# Fitting a nanobody to a putative zinc ribbon protein

Our target was a small protein annotated as a putative zinc ribbon domain-containing protein. Its site combined a loop near the N terminus with a helical surface of hydrophobic and polar side chains.

Here is the target: MKTCIACGMPMKDASEFAAGDLSKDYCVHCARPDGSMQSYTEKLDGFSSFIMKTQGLNKEVADETARNIMKTLPAWQ

And here is the starting binder, a nanobody: QVQLVESGGGLVQPGGSLRLSCAASGFSISDYMMTWVRQAPGKGPEWIAVILVSGIIVRTDSTKGRFTISRDNAKNTLYLQMTSLKPEDTALYYCAKLQESLDDGDYRGPGTQVTVSS

Backbone model:
Amino acid sequence: MKTCIACGMPMKDASEFAAGDLSKDYCVHCARPDGSMQSYTEKLDGFSSFIMKTQGLNKEVADETARNIMKTLPAWQ
Amino acid sequence: QVQLVESGGGLVQPGGSLRLSCAASGFSISDYMMTWVRQAPGKGPEWIAVILVSGIIVRTDSTKGRFTISRDNAKNTLYLQMTSLKPEDTALYYCAKLQESLDDGDYRGPGTQVTVSS
């Protein structure tokens, strides 16, 4: 099973890959509508918002959590 | 059906240790980023640590290395080893599966209470 280089989440089937394209190494949540990978700033904002929604963290903590996770991921190194 | 159930909390003296467990069912914890979060009375939630699918651990500086996240993939269980506990660690502790599906933000357990008091 592949993991997204930009957020670290698993991609189990085609619907989770950007643009449904199994050759991509990033997921649908890290893609822009045209299928290209989001920038660092776009992803930080989205990842932070996702953490706030799913974990109930305030924005400051969610931003710090997102930054700390992202610096361990291949896309942002 | 995804389910997470925390255990191992309780009343402990300052300086004590506890190991929290988070038993997962309906999915394999080795396939997801897993996290521990706590919420103290009257405060917002605070993340503690996350373990990535790769096994890389990212933890908050606020616990000053006293808490260690780990997992046992064979038992499908996430752990939080807490040492040198302080009264400010008193909180509801819960684990969560980080998943990027559109509307599944409630993949967390009900939590286990940790109370540090003399």

Every structure and binding effect you will meet was computed, and none was measured. Residues are numbered sequentially along each chain, without an antibody scheme.

At the start, the binder's Met33 in CDR1 and Val50, Ile56 and Val58 in CDR2 covered the target helix bearing Asn68, Ile69 and Thr72. From the framework, Pro45 and Trp47 met target Leu57 and Thr65, and Tyr94 hydrogen-bonded to the backbone of target Gln55. Binder Tyr32 touched target Pro10, while Leu98 and Glu100 in CDR3 reached target Met9.

Each trial began from the best design so far, which we will call the parent.

## Trial 1: Position 102

Edited by p.Leu102Ile, the binder was predicted to bind about as strongly as the parent. Leucine had only grazed target Lys53, and isoleucine could not be placed reliably. Exchanging isomers at so marginal a contact probably changed little, and the parent stayed.

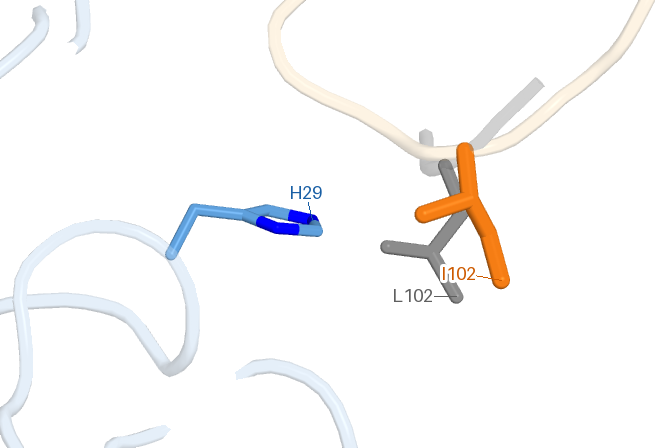
Here is p.Leu102Ile beside target His29, with the old side chain gray, the new one orange and the target's residues blue. In every panel, a dashed line is a polar contact in that particular model; only those that persist from model to model count as bonds in the text.

## Trial 2: Positions 54, 100 and 102

There was reason to expect that p.Ser54Asp + p.Glu100Lys + p.Leu102Pro made binding neither stronger nor weaker. Reversing the charge at binder position 100 removed a salt bridge to target Lys43, but lysine still lay against target Cys7 and Met9 and also reached His29. Binder position 54 had no lasting contact, and Pro102 only brushed the surface.

Elsewhere, binder Met33, Val58 and Gln99 picked up target Phe47, Thr72 and Phe50, respectively, perhaps offsetting the lost bridge. The parent was kept.

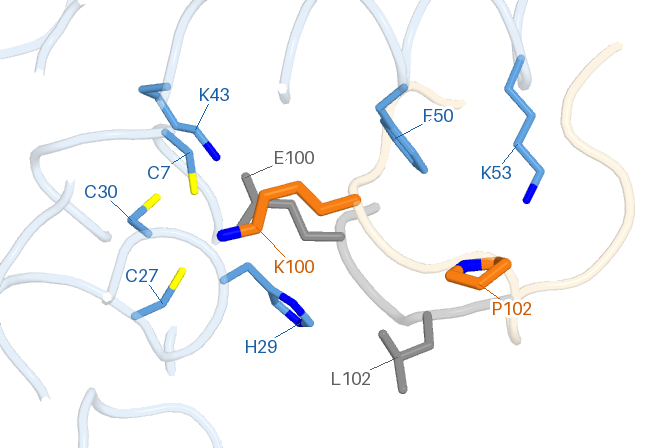
Here are p.Glu100Lys + p.Leu102Pro, with target residues including Cys7, His29, Lys43, Phe50 and Lys53.

## Trial 3: Positions 33 and 102

In mutant p.Met33Leu + p.Leu102His, predicted binding was preserved. Binder Met33 had rested on target Ile69, while Leu102 was peripheral. Neither new side chain had a dependable position, though leucine plausibly supplied hydrophobic bulk like methionine's. Neither replacement was carried forward.

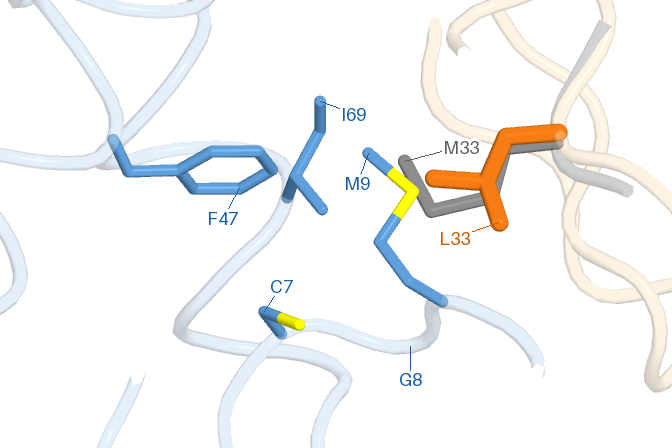
We see p.Met33Leu near target Met9, Phe47 and Ile69.

## Trial 4: Positions 58 and 100

With p.Val58Phe + p.Glu100Gln, the binder was expected to bind less strongly, so the parent remained. Valine had touched target Asn68, and glutamate had paired with target Lys43. The new geometry was uncertain. Since trial 2 had tolerated losing that salt bridge, the bulky phenylalanine was a reasonable suspect, but it was not tested alone.

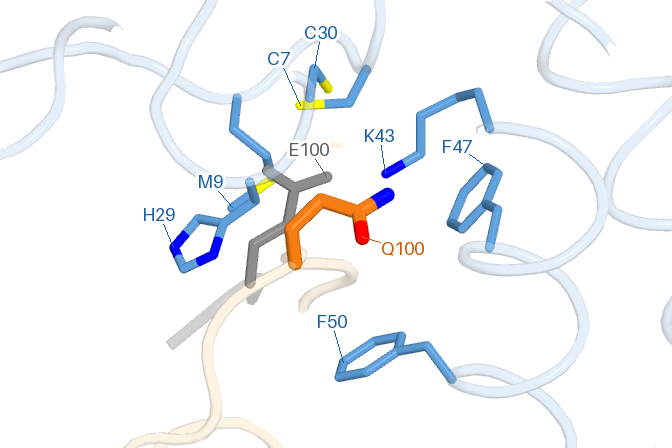
This view shows p.Glu100Gln among target Cys7, Met9, Lys43, Phe47 and Phe50.

## Trial 5: Positions 52 and 58

We had reason to expect that p.Leu52Tyr + p.Val58Gln made binding weaker. Binder Leu52 had skimmed target Ile69, Thr72 and Leu73, with Val58 against target Asn68. Larger, more polar side chains may have suited this surface poorly, although neither could be located with confidence. Both were dropped.

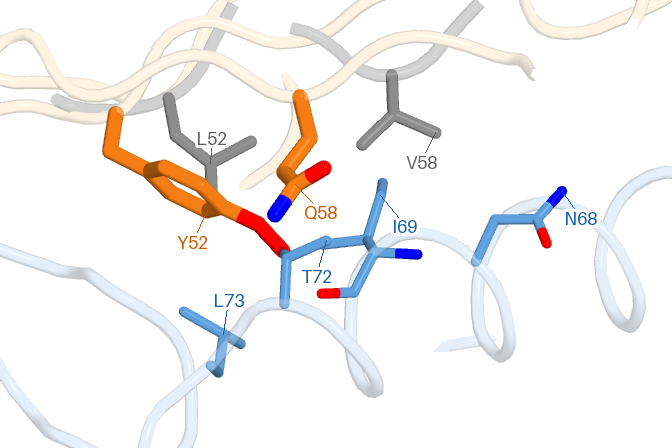
The pair p.Leu52Tyr + p.Val58Gln appears with target Asn68, Ile69, Thr72 and Leu73.

## Trial 6: Positions 32 and 52

For mutant p.Tyr32Phe + p.Leu52Phe, modelled binding was diminished, and the parent stood. The binder ring that had met target Pro10 lost its hydroxyl, while position 52 again became aromatic. Crowding near target Leu73 would fit this and the previous trial, but without trustworthy new contacts it remained a guess.

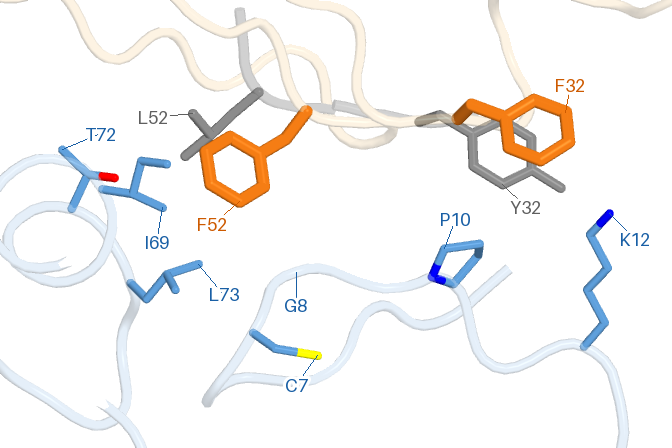
We see p.Tyr32Phe + p.Leu52Phe with target Pro10, Lys12, Ile69, Thr72 and Leu73.

## Trial 7: Positions 33 and 103

Once edited by p.Met33Val + p.Asp103Gln, the binder was predicted to bind less strongly. Its Asp103 had made no consistent contact, whereas Met33 had reached target Ile69. Valine, shorter than methionine or the tolerated leucine, may have fallen short, though the placement of both new residues was unresolved. The pair was discarded.

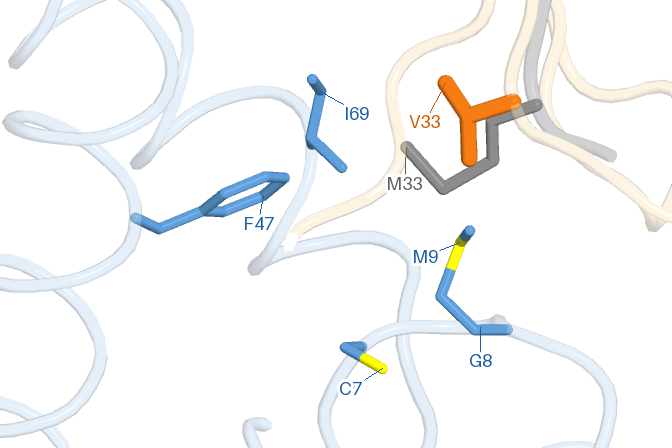
Here p.Met33Val is drawn with target Met9, Phe47 and Ile69.

## Trial 8: Position 101

There was reason to expect that p.Ser101Arg made binding stronger. The small serine had scarcely reached target His29. Arginine lay against target Met9 and formed a salt bridge with target Glu16, which suggested that both its long hydrocarbon stem and its positive tip were useful.

In CDR1, binder Asp31, Tyr32 and Met33 also gained contacts with target Pro10, Met9 and Phe47, respectively. This replacement came alone, so we can give it the credit, and the mutant became the parent.

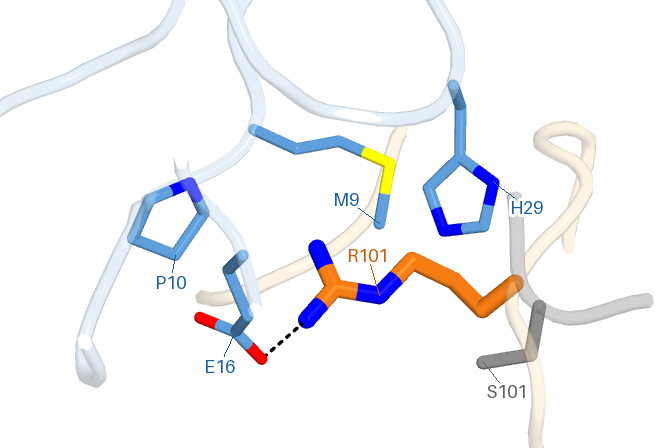
This view shows p.Ser101Arg with target Met9, Pro10, Glu16 and His29.

## Trial 9: Positions 31, 56 and 101

In mutant p.Asp31Glu + p.Ile56Arg + p.Arg101Ala, predicted binding was greatly diminished. The parent's Asp31 and Arg101 had formed salt bridges with target Lys12 and Glu16, and its Ile56 had leaned on target Thr72. No clear arrangement emerged for the replacements. Alanine could not supply arginine's reach or charge, which probably explained part of the loss, and the parent was retained.

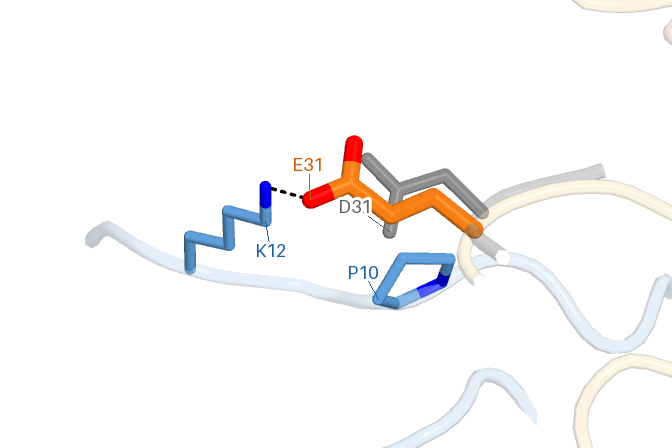
Here is p.Asp31Glu beside target Pro10 and Lys12.

## Trial 10: Positions 52, 98 and 100

Carrying p.Leu52Thr + p.Leu98Tyr + p.Glu100Val, the binder was expected to bind far less strongly, and it was set aside. In the parent, Leu52 had met target Leu73, Leu98 had met target Phe47 and Gln55, and Glu100 had lain along target Phe50. Reshaping so much packing at once may have spoiled the fit, but the new positions were too uncertain to show how.

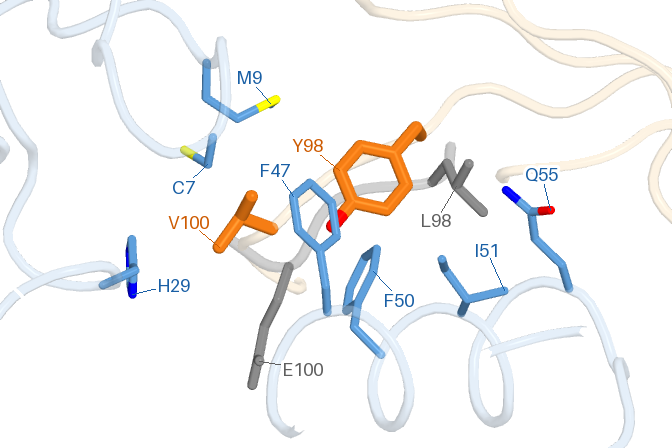
We see p.Leu98Tyr + p.Glu100Val among target Phe47, Phe50, Ile51 and Gln55.

## Trial 11: Position 107

We had grounds to expect that p.Tyr107Phe made binding weaker. Tyrosine had rested against target Phe50, phenylalanine held no stable contact, and binder Tyr32 lost target Met9. Only a hydroxyl had been removed, so a polar tip may have helped this end of CDR3 sit properly. The parent kept its tyrosine.

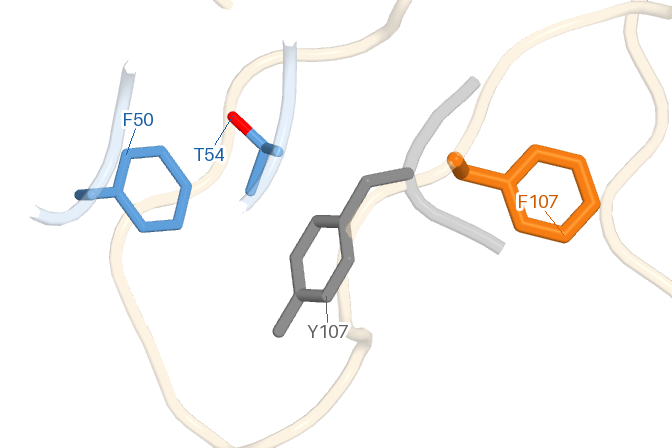
Here p.Tyr107Phe appears with target Phe50 and Thr54.

## Trial 12: Position 31

For mutant p.Asp31Trp, computed binding was diminished. Aspartate had touched target Pro10 and paired with the charge of Lys12. Tryptophan spread over target Met1, Pro10 and Lys12 but gave up the salt bridge. The rigid ring's broader contact apparently did not repay that loss, and it was not adopted.

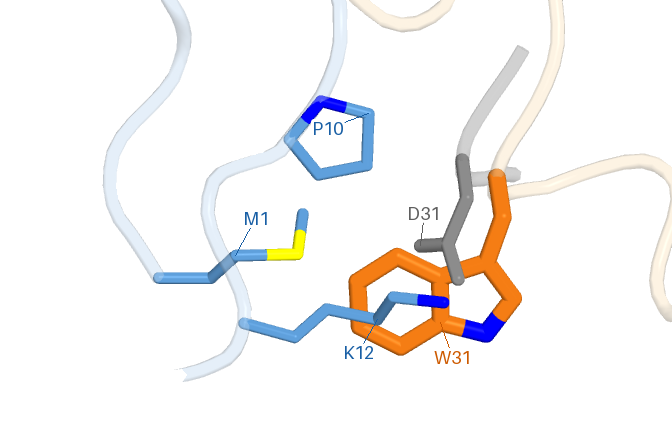
This view shows p.Asp31Trp with target Met1, Pro10 and Lys12.

## Trial 13: Positions 99 and 100

Edited by p.Gln99Asn + p.Glu100Met, the binder was predicted to bind less strongly. Its Gln99 had hydrogen-bonded to the backbone of target Cys7; asparagine, one carbon shorter, kept only the contact with target Met9. Binder residue 100 moved from target Phe50 to Cys7, Lys43 and Phe47.

Binder Asp31 and Met33 also lost their hold on target Pro10 and Ile69. Those losses and the missing hydrogen bond probably outweighed methionine's new packing. The parent stayed.

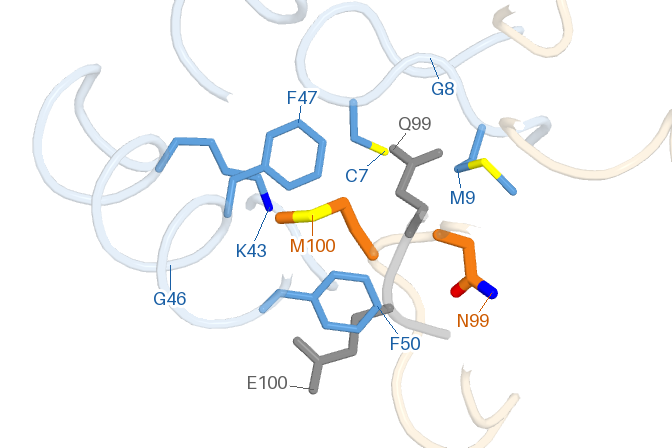
Here are p.Gln99Asn + p.Glu100Met with target Cys7, Met9, Lys43, Phe47 and Phe50.

## Trial 14: Positions 31, 102 and 106

There was reason to expect that p.Asp31Met + p.Leu102Lys + p.Asp106Ser made binding stronger, and this became the parent. Methionine gave up the salt bridge and covered target Met1, Pro10 and Lys12, just as tryptophan had. Binder position 102 lost its contact with target His29, position 106 remained unengaged, and Arg101 gained a hydrogen bond to the backbone of target Pro10.

So why the different result? A flexible chain may have fitted better than a ring, or the more positive CDR3 may have helped. This trial could not separate those possibilities.

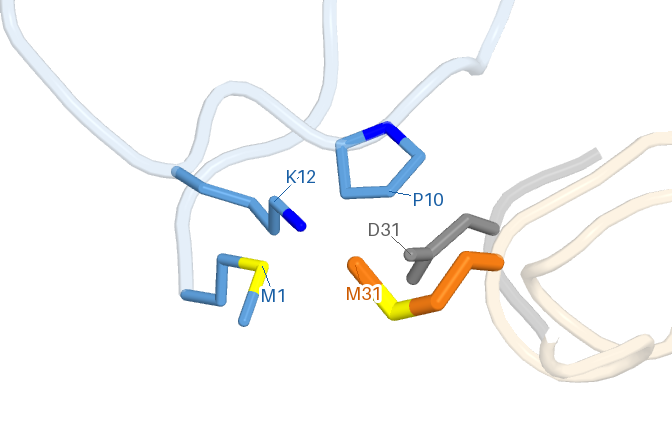
We see p.Asp31Met beside target Met1, Pro10 and Lys12.

## Trial 15: Positions 97, 98 and 100

In mutant p.Lys97Tyr + p.Leu98Tyr + p.Glu100Val, predicted binding was sharply diminished. Locally, little seemed amiss. Binder position 97 still grazed target Gln55, Tyr98 added target Phe50 to leucine's contacts with Phe47, Ile51 and Gln55, and Val100 still met target Phe50.

But binder Met33, Val53 and Gln99 lost target Ile69, Pro10 and Met9, respectively. Extra bulk may have wedged the surfaces apart. The replacements shared with trial 10 were suspects, though neither was isolated, and the parent remained.

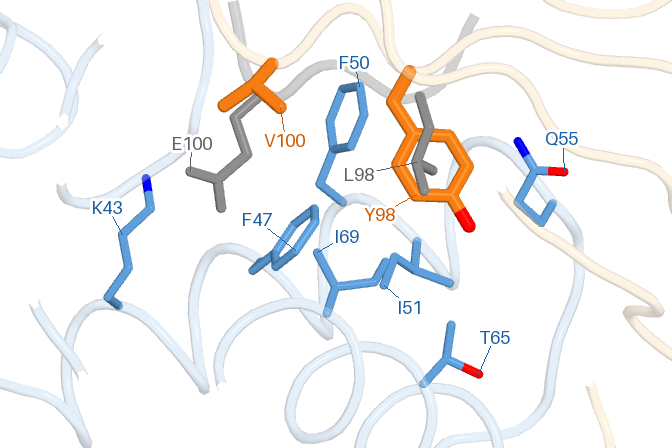
The pair p.Leu98Tyr + p.Glu100Val appears with target Lys43, Phe47, Phe50, Ile51 and Gln55.

## Trial 16: Positions 32 and 107

With p.Tyr32Trp + p.Tyr107Gln, the binder was expected to bind more strongly, and both replacements went forward. Binder position 32 had no persistent contact before or after, and glutamine gave up Tyr107's contacts with target Phe50 and Thr54.

Instead, binder Leu98 reached target Phe50 and Ser106 reached target Thr54, while Arg101 lost its hydrogen bond to target Pro10. A smaller, still polar residue may have let CDR3 settle, but the contacts did not clearly explain the gain.

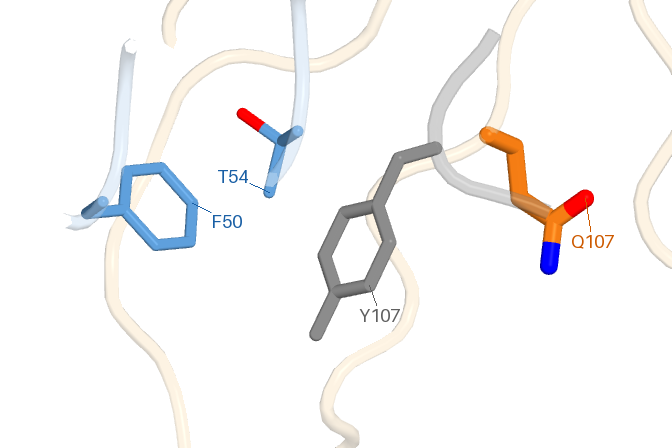
Here is p.Tyr107Gln with target Phe50 and Thr54.

## Trial 17: Positions 99, 100 and 106

We had reason to expect that p.Gln99Asn + p.Glu100Met + p.Ser106Lys made binding much weaker. Binder residue 99 exchanged its hydrogen bond to target Cys7 and its contact with Met9 for Phe50. Methionine touched target Cys7 and Phe47 but lacked glutamate's salt bridge to Lys43. Lysine lost serine's hydrogen bond to target Gln55 and merely brushed Thr54.

Binder Trp32 and Arg101 gained target Met9 and His29, but Met33 again lost target Ile69. New packing apparently could not replace the polar links, and the parent was kept.

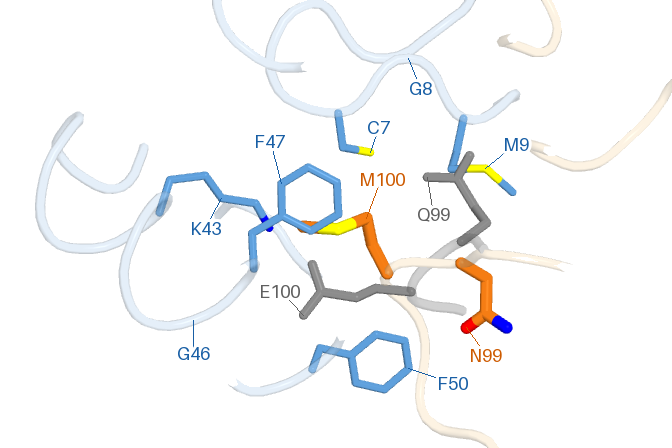
This view shows p.Gln99Asn + p.Glu100Met among target Cys7, Met9, Lys43, Phe47 and Phe50.

## What this target wanted

The best design came from trial 16 and carried p.Asp31Met + p.Tyr32Trp + p.Ser101Arg + p.Leu102Lys + p.Asp106Ser + p.Tyr107Gln. It was predicted to bind far more strongly than the start, with moderate confidence in the modelled interface.

Here is its sequence: QVQLVESGGGLVQPGGSLRLSCAASGFSISMWMMTWVRQAPGKGPEWIAVILVSGIIVRTDSTKGRFTISRDNAKNTLYLQMTSLKPEDTALYYCAKLQERKDDGSQRGPGTQVTVSS

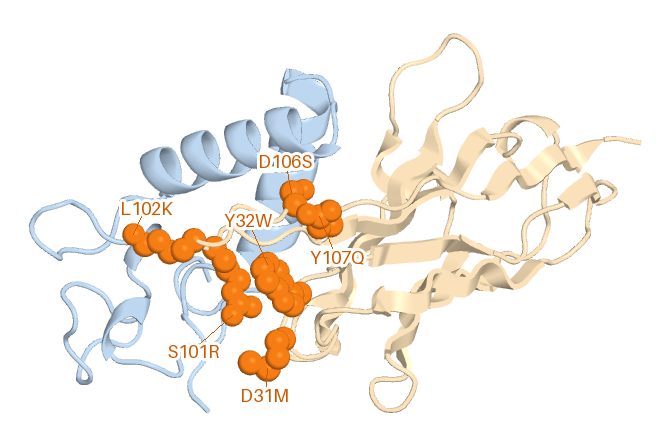
The whole final complex shows the target in pale blue, the binder in pale orange and the side chains changed from the start as orange spheres.

So what should you take away? The predictions favored hydrophobic binder side chains of moderate size: Met33 against target Phe47 and Ile69, Leu98 against target Phe50, and Val50, Leu52, Ile56 and Val58 along the target from Asn68 to Leu73. Framework Pro45, Trp47 and Tyr94 also contributed contacts but were never varied.

Around that core, they favored polar side chains of suitable reach: binder Gln99 for the backbone of target Cys7, Glu100 for target Lys43, and Ser106 for target Gln55. Binder Arg101 was the only gain isolated by a single replacement, and it ended against target Met9, without its earlier salt bridge. At the binder's edges, the favored combinations had flexible methionine at 31 and a polar residue at 107. Position 102 was tolerant, its lysine finally meeting target His29.

The predictions disfavored tryptophan at binder position 31 and phenylalanine at 107. They also disfavored combinations that put aromatic rings at 52, 58 or 98, valine at 33, asparagine at 99, a hydrophobic residue at 100 or alanine at 101. Added local contact often came with losses elsewhere, so judge each replacement across the whole interface.